# Charge and packing on an aminotransferase surface

A binder at this site had to reconcile two kinds of chemistry. Arginines, lysines and acidic residues lay among leucines, alanines and other nonpolar side chains, so covering a greasy patch risked taking water away from a neighboring charge. The target was an aminotransferase class I/classII large domain-containing protein from Actinomycetota, and the binder was a 78-residue miniprotein. All structures and effects on binding came from computational prediction, and none was measured.

Target sequence: METISLARGVPAPECIPVEELADCARAAVQRDGTTVLSYGPVGGYQPLREWIAERHGVEPSRVLVTNGSLQGLAFLADRFAGARVVVEQPTYDRPLKLLAARGVDVTAVPMDDDGLDLDALAKALDAGPKPAFVYTIPTFQNPSGRTLGVERRKQLVEIARERDLLVLEDDPYGLVRFEGDRPPTLFELDGGEQVVYSSSFSKTIAPGLRVGYFVLPQALDAELEALAVSTYITPVLLGQATVFEFLRRGNFEPNLERVRELLRARRDAMIDALEQELPSATWSRPQGGYFVWLELPQEVGDAPGVAFVPGTDFGGAPNTVRLAFSYVSPDEIREGVRRLSAAVSARGEVAAAGPASRGYAT

Starting binder sequence: MSDYDDEDEAELAYINSPEYLAAMREFFRLFDSGVPVGDGDEDDEQYGGLTESQIIRFSQYINAPQPEEASQFLRDLQ

Computed backbone of the complex, before any changes:
């Protein structure tokens, strides 16, 4: 019996526009091959930088293209080795591992249904030295699925300005929205003063191309200019030029709509299965992104035939689980949730919890 | 444990290796020193203690498959 993975936060094979990308890669080499196949410039492939800059309303010099967003995060962690950084609780585990390896003092701040708790943030900022930055995933948060509300976004930008505080906004999921209105990014509200915006084409085109980027604050002092230079790590232009060709052809928005439809169906399959199989648990109802955050009545153990990520890997409570709906088919999602339900029942803990255990909006 | 597959796990192990971390500490030590290192092209822009050409070459080394190459590159800058 093959194990069903609800652990992997990667796009399903059907989300990847393989044929279009193959043609784009060939065309990019044919059109610009001496640039594309040579050593990379600082900042990345210039036409891609210009495309990103126009989309964000900034000059191209403020755009740094990286070999995926993880590499950009690693460079920031290297730059601020030994400093203090504030993160959300729970949060994406890759930054936590990068920061820990570099001796960074990490302060985790809780969230509620409206995202990052700003009173708790203010207390954390007051309780120690000024952090090098605050790391936040404000839209379809990995792993919690929570989205920072519009009024809190405005307040967070105000806090950042008042305290001269750098905010790293990590936004890999914001374009993967199935319904509801898009909130403004922190970068948009900030006007490019205190916010570094991080995203990638991994969730919207293909992760294997390894194309992420930063959009830097408008006013840079010497330290921020040093940071900008220190985060540039891209000699590999082929993936970037392939992405640019895909964008130049006008393929991005139609592909994004196709990806949204595929993932909406998978989200629906998971929510329906959770309602049927785990009515005593609480779970998020995401309007986008890749994840459902599941809260069980007790700690979860191993579940035969289904893989998932324990919430403790992200700094969450022992009874929490991240379920990814992005990778496997809707039928595999239904069966995976059924297998999880069977494992929960086998522990003798699936007493009917109360009627209020059905889930909550994110 | 996270969003990664086997490739991502190998990347994480590489960028967290003791040799890679030592190379990055030395990179920022040189960068922060404010004194250019080595023989840059006369038209080459300066960024702290390193030239643009040296930053580009270092970026290429930190994308190398072996952490020791990044450490050796920084030692060779003298």
């Amino acid at each position: 019996m093959e194990t069903i993975s609800l652990a992997r936060g990667v796009p399903a094979p059907e989300c990847i526009p393989v044929e279009e990308l193959a043609d784009c890669a060939r065309a990019a080499v044919q059109r610009d091959g001496t640039t594309v196949l040579s050593y990379g410039p600082v900042g990345g492939y210039q036409p891609l930088r210009e495309w990103i800059a126009e989309r964000h309303g900034v000059e191209p010099s403020r755009v740094l293209v990286t070999n995926g967003s993880l590499q950009g995060l690693a460079f920031l962690a290297d730059r601020f080795a030994g400093a203090r950084v504030v993160v959300e609780q729970p949060t994406y585990d890759r930054p936590l591992k990068l920061l820990a390896a570099r001796g960074v003092d990490v302060t985790a701040v809780p969230m509620d249904d409206d995202g990052l708790d700003l009173d708790a943030l203010a207390k954390a900022l007051d309780a120690g030295p000024k952090p090098a930055f605050v790391y936040t995933i404000p839209t379809f948060q990995n792993p919690s699925g929570r989205t920072l509300g519009v009024e809190r976004r405005k307040q967070l930008v105000e806090i950042a300005r008042e305290r001269d505080l750098l905010v790293l906004e990590d936004d890999p999921y914001g374009l993967v929205r199935f319904e509801g209105d898009r909130p403004p990014t922190l970068f948009e509200l900030d006007g490019g003063e205190q916010v570094v915006y991080s995203s990638s084409f991994s969730k919207t085109i293909a992760p294997g191309l390894r194309v992420g980027y930063f959009v830097l604050p408008q006013a840079l002092d010497a330290e921020l200019e040093a940071l900008a230079v220190s985060t540039y790590i891209t000699p590999v232009l082929l993936g970037q030029a392939t992405v640019f060709e895909f964008l130049r052809r006008g393929n991005f928005e139609p592909n994004l709509e196709r990806v949204r439809e595929l993932l909406r169906a998978r989200r629906d399959a998971m929510i329906d299965a959770l309602e049927q199989e785990l009515p005593s648990a609480t779970w998020s109802r995401p309007q986008g992104g890749y994840f459902v955050w599941l809260e069980l009545p007790q700690e979860v153990g191993d579940a035969p035939g289904v893989a998932f990520v324990p919430g403790t890997d992200f700094g969450g409570a022992p009874n929490t689980v991240r379920l990814a709906f992005s990778y496997v088919s809707p039928d595999e999602i239904r069966e995976g949730v059924r297998r999880l339900s069977a494992a929960v029942s086998a522990r003798g803990e699936v007493a009917a919890a109360g009627p209020a255990s059905r889930g909550y909006a994110t | 444990m996270s969003d990664y597959d086997d490739e991502d796990e190998a990347e994480l192990a590489y960028i967290n290796s003791p040799e890679y971390l030592a190379a990055m500490r030395e990179f920022f030590r040189l960068f922060d020193s404010g004194v250019p290192v080595g023989d840059g092209d006369e038209d080459d822009e300066q960024y702290g203690g390193l030239t643009e050409s040296q930053i580009i070459r270092f970026s290429q080394y930190i994308n190398a498959p072996q952490p020791e190459e990044a450490s050796q590159f920084l030692r060779d800058l003298q």

Replacements always refer to the binder. Each variant was built on, and compared with, the current lead, the best design up to that point.

## The N-terminal loop and first two helices

The first variant combined S2D with F31I, and predicted binding was reduced. In the starting binder, S2 had grazed target D93, R94 and V309 from the N-terminal loop, while F31 in helix 2 had rested on target A226. The variant could not be placed reliably. An added acid near target D93 or the loss of a broad aromatic ring could have been responsible.

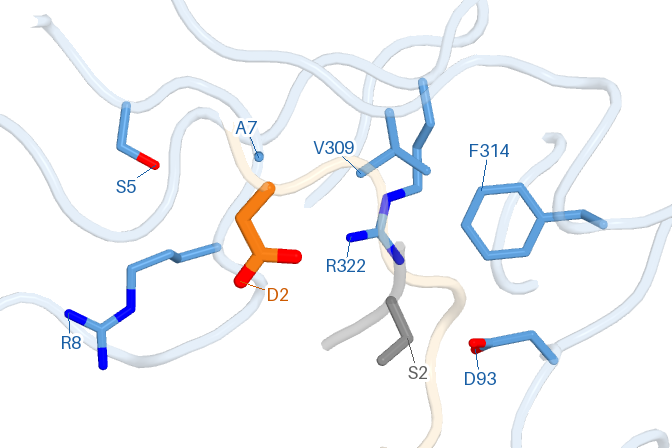
S2D near target R8, D93 and V309, with the variant laid onto the earlier pose, the old side chain gray, the new one orange and target residues blue. Dashes in these pictures mark polar contacts in a single prediction; some don't hold up in repeat predictions, and the text doesn't count them.

E11I reduced predicted binding. Binder E11, in helix 1, had formed a salt bridge with target R210, and with isoleucine there, no dependable pose emerged. A hydrocarbon side chain cannot pair with arginine, so the lost charge was the likely cause.

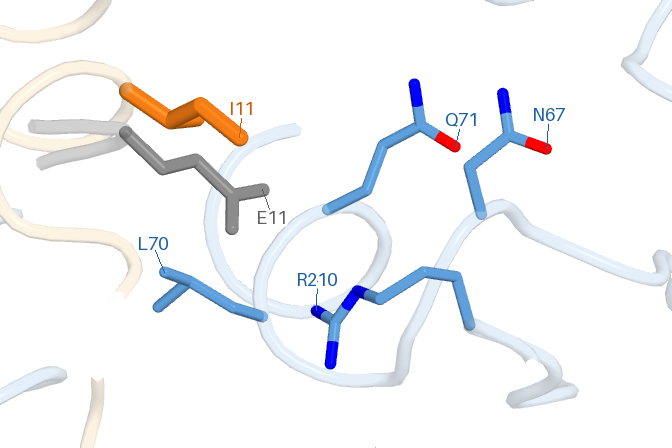
E11I among target N67, L70, Q71 and R210.

With L12K, predicted binding fell. Binder L12, also in helix 1, had nestled against target R94, K97 and L98, whereas the variant's placement was uncertain. Arginine and lysine have nonpolar stems that can pack against leucine, but their positive tips would probably repel an incoming lysine.

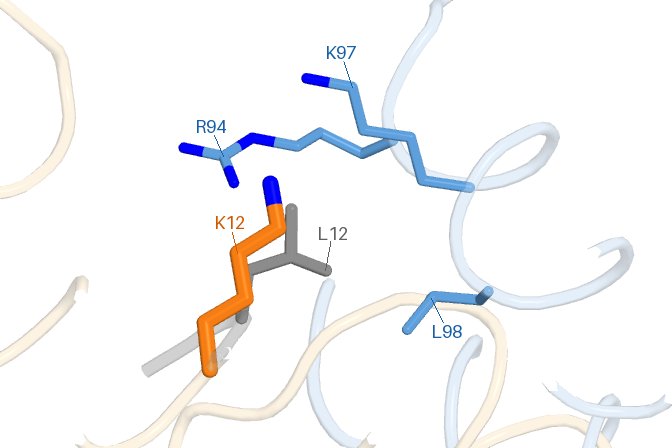
L12K beside target R94, K97 and L98, with the variant laid onto the earlier pose.

## Helix 3 and the preceding loop

Q60N greatly improved predicted binding, and this variant became the current lead. Neither glutamine nor the shorter asparagine kept a steady contact with the target from this helix 3 position, so the contacts did not explain the gain.

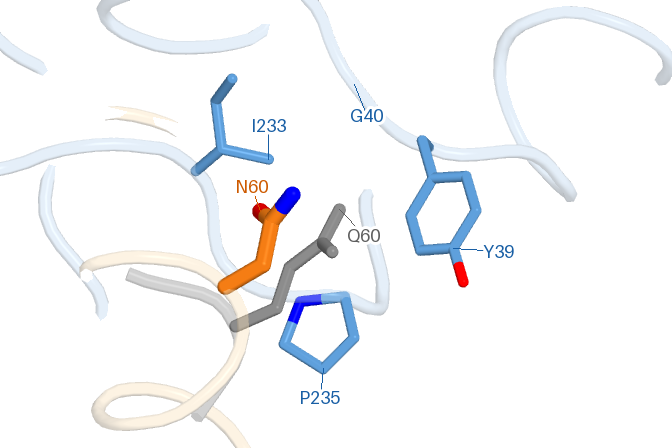
Q60N with target Y39, G40, I233 and P235.

Y47E and I55Y together reduced predicted binding sharply. Binder Y47, in the loop before helix 3, had lain against target E225 and V229, and I55, within the helix, against target V229 and Y232. No convincing pose remained. Glutamate may have been repelled by target E225, or tyrosine may have been too bulky at position 55.

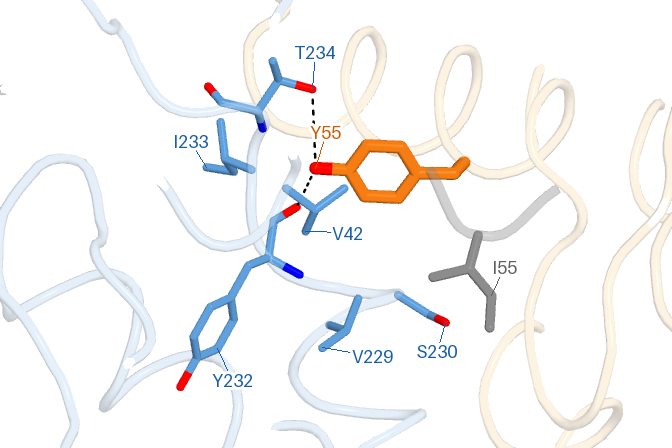
I55Y near target V229, S230, Y232 and I233.

## The loops and the helix 2 face

For D5R with L21T, predicted binding was reduced. Binder D5 had lacked a stable partner, and arginine in that loop only brushed target R94. In helix 2, L21 had packed against target R102, but threonine merely skimmed target D78 and R102. Thinner packing or the approach of like charges may have outweighed new contacts from binder I15, F28 and N63 to target A74, F75 and I233, respectively.

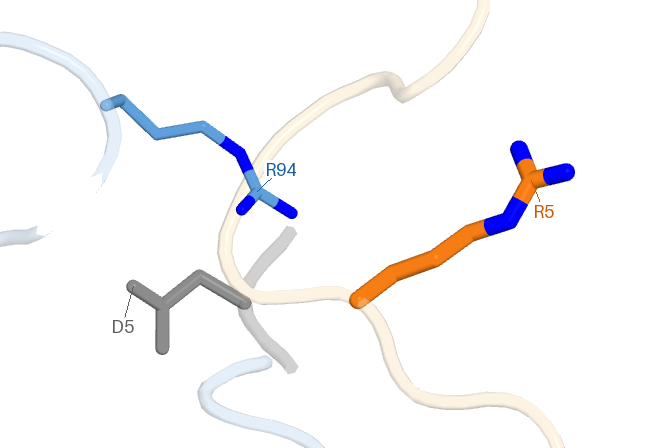
D5R near target R94, with the old binder laid onto the new pose.

Y47N, made alone, brought a large reduction in predicted binding. The binder's tyrosine had covered target E225 and V229, and the asparagine variant had no trustworthy pose. Since both glutamate and asparagine appeared here in poorer variants, the ring's broad packing surface probably mattered.

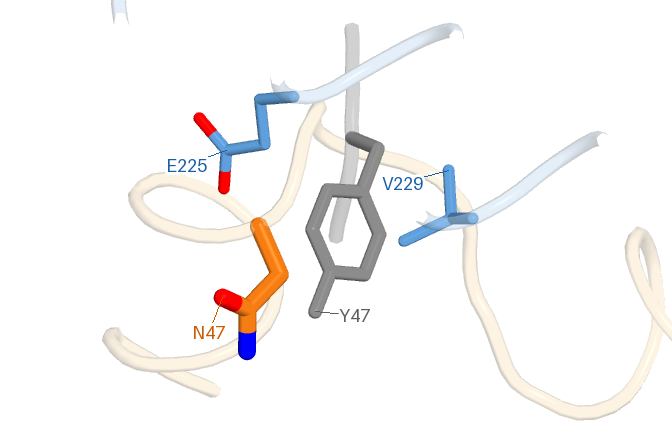
Y47N beside target E225 and V229, with the variant laid onto the earlier pose.

Pairing Y4E with E11F cut predicted binding severely. Binder Y4, in the N-terminal loop, had packed on target V309 and hydrogen-bonded to target D313, while E11 had paired with target R210. The new complex could not be modelled with confidence. As with E11I, removing the acid was a plausible cause, which left the effect of Y4E unresolved.

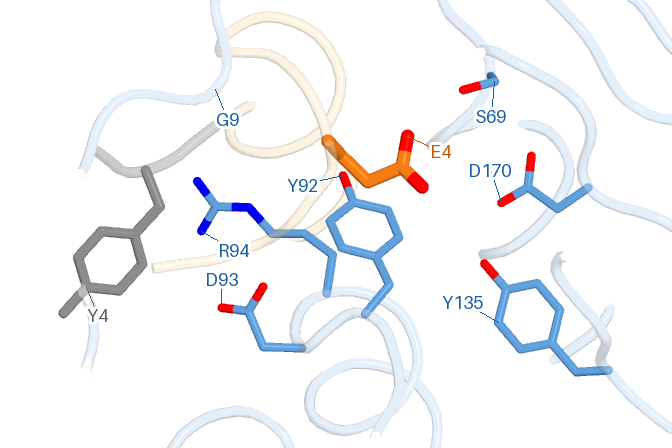
Y4E near target Y92, D93 and R94, with the variant laid onto the earlier pose.

Y4F plus L21F left predicted binding much reduced. Position 4 lost the hydroxyl available to target D313, and a rigid ring replaced the leucine that had leaned on target R102. Without a reliable pose, the missing hydrogen bond could not be distinguished from possible crowding at position 21.

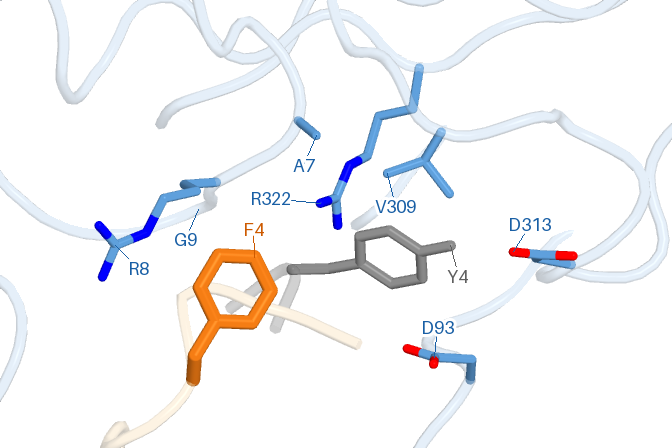
Y4F near target D93, V309 and D313, with the variant laid onto the earlier pose.

## The helical packing surfaces

L21I with S59F improved predicted binding, and both were carried into the current lead. Binder I21 kept leucine's contact with target R102 and added target A101. In helix 3, S59 had only grazed target Y232, whereas F59 packed against target S230 and I233. Better nonpolar coverage at either position could have helped. Binder I15 and F28 also reached target A74 and F75, respectively, although those contacts had accompanied a loss with D5R and L21T.

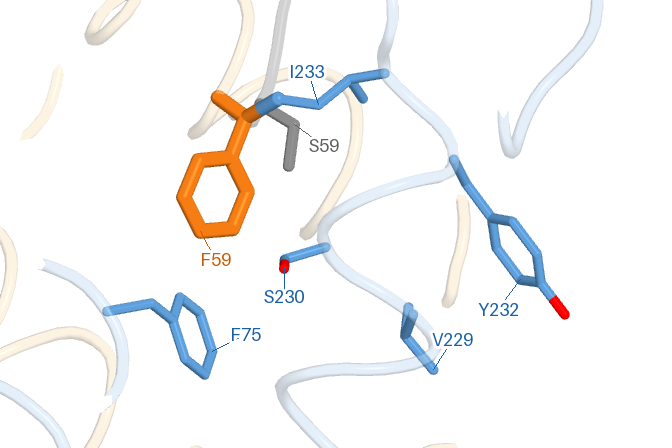
S59F among target F75, V229, S230, Y232 and I233.

Predicted binding under E9M and D32N was strongly reduced. Binder E9 in helix 1 and D32 in helix 2 had formed salt bridges with target R94 and R79, respectively, and their neutral replacements hardly touched those arginines. Helix 1 also lost packing on target L70, A74 and L98, while helix 2 gained packing on target L227 and a hydrogen bond to the backbone of target R102. The acids may have helped hold the binder in register, though their contributions were not separated.

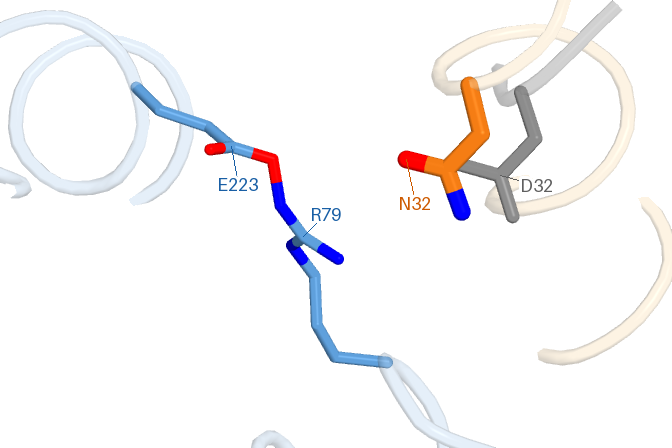
D32N beside target R79 and E223.

The combination of D8E and I15F improved predicted binding and became the current lead. Both lay in helix 1. Binder D8 had brushed target L70, and the longer E8 also came lightly against target Y92 and R210. F15 retained isoleucine's packing on target L70 and A74 and its backbone hydrogen bond to target R102, while extending to target Q71. Elsewhere, binder N16 gained target L98 and E11 lost target L70. The ring may have filled the space better, but it was never tested alone.

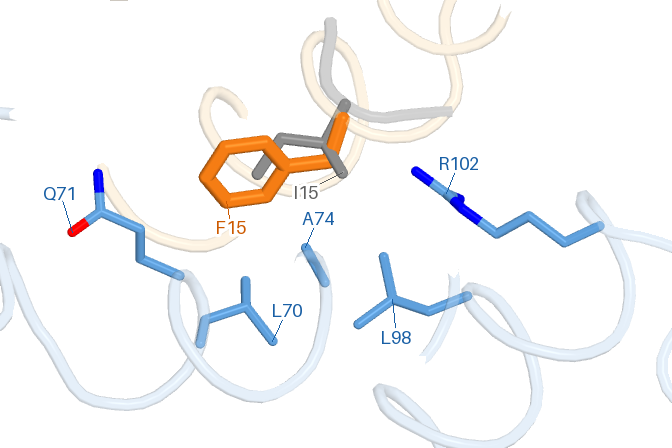
I15F among target L70, Q71, A74, L98 and R102.

## Contacts along the binder's length

M1R with E52M left predicted binding essentially unchanged, and neither was kept. The binder's first residue gave up a faint contact with target R8. In helix 3, E52 had packed on and hydrogen-bonded to target Y232, whereas methionine lay against target V229. Binder E8 gained a salt bridge with target R94, so gains and losses may have balanced.

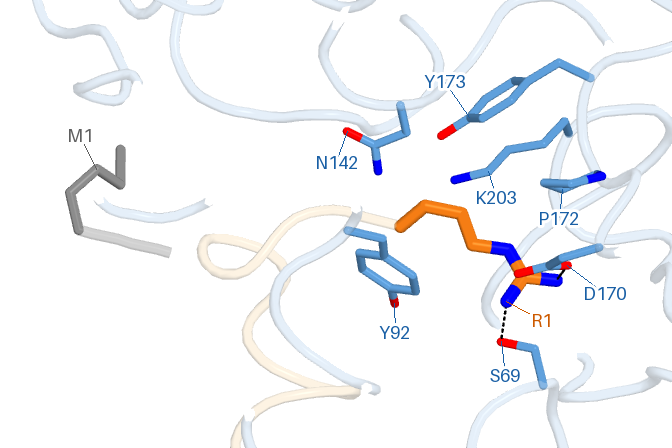
M1R with target S69, Y92, D170 and K203, the old binder laid onto the new pose.

Y4Q and F31Y made no clear difference to predicted binding, so the current lead stood. Binder Y4 by then packed on target D93 and R94, and glutamine retained only the latter. Y31 kept phenylalanine's contact with target A226 and added target V229. Binder I55 gained target S230, and I56 shifted from target Y232 to I233. Tyrosine thus seemed dispensable at position 4, at least in this pairing.

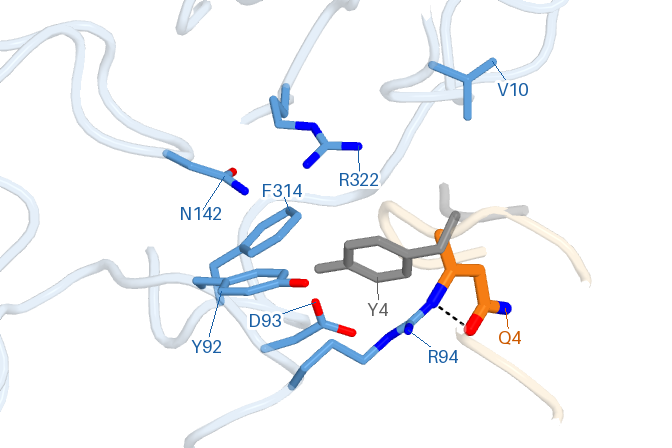
Y4Q near target V10, Y92, D93 and R94.

After E11D, predicted binding was about the same, and glutamate was retained. Aspartate preserved the salt bridge with target R210, and binder E8 gained a hydrogen bond to target S69. Set beside the isoleucine and phenylalanine variants, this suggested that charge mattered more than length at position 11.

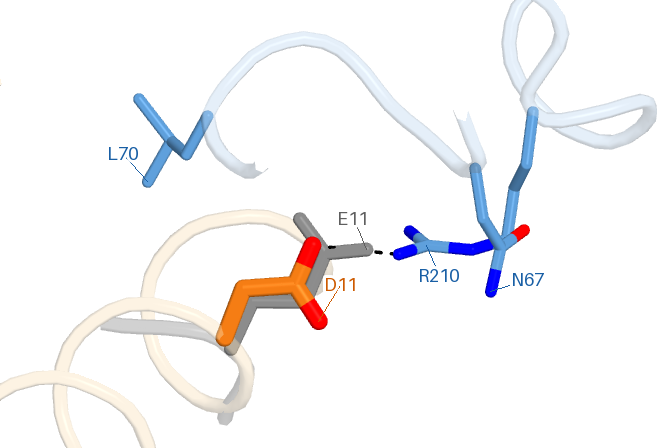
E11D with target N67, L70 and R210.

F31R combined with F59N reduced predicted binding heavily. Binder F31 had covered target A226, and F59 had packed against target F75, S230 and I233. The variant yielded no credible pose. Charged or small polar groups probably suited these largely nonpolar patches poorly, although either replacement could have dominated.

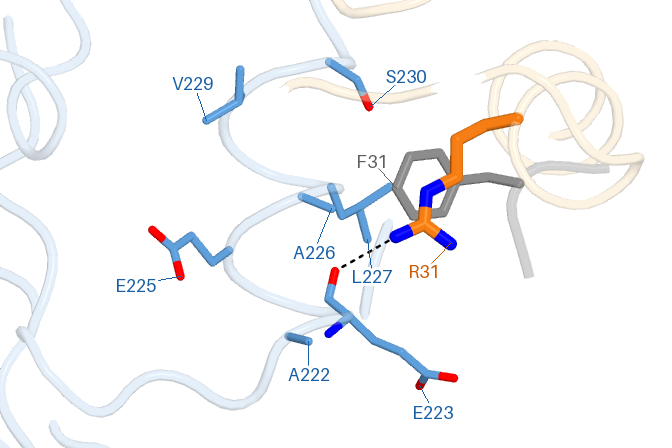
F31R near target E225, A226, L227 and V229.

## The whole interface

The best design carried D8E, I15F, L21I, S59F and Q60N, and its predicted binding was greatly improved over the start, with a confidently modelled interface.

Final binder sequence: MSDYDDEEEAELAYFNSPEYIAAMREFFRLFDSGVPVGDGDEDDEQYGGLTESQIIRFFNYINAPQPEEASQFLRDLQ

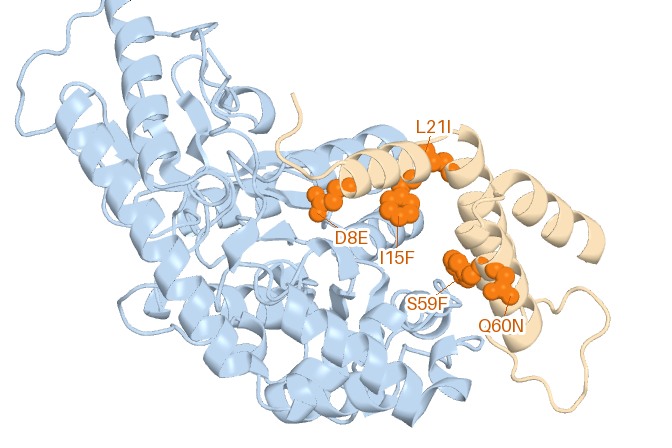
The final complex, with the target pale blue, the binder pale orange and side chains that differ from the start as orange spheres.

The predictions favored acids facing the target's arginines and nonpolar side chains over the patches between them. Single replacements gave the clearest evidence: glutamate or aspartate at binder position 11 for target R210, leucine at 12 against target R94, K97 and L98, and tyrosine at 47 over target V229. Asparagine was strongly preferred to glutamine at 60, for no evident reason.

Paired replacements gave more tentative support to acids at binder positions 9 and 32 for target R94 and R79, phenylalanine at 15 over target L70 and A74, isoleucine at 21 beside target A101 and R102, an aromatic ring at 31 on target A226, and phenylalanine at 59 against target F75 and I233. Binder N16, M24, F28, I56 and N63 also contributed contacts but were never varied. The predictions argued against neutralizing the salt-bridging acids, putting a positive charge at position 12, or trading the packing rings at 31, 47 and 59 for charged or small polar side chains.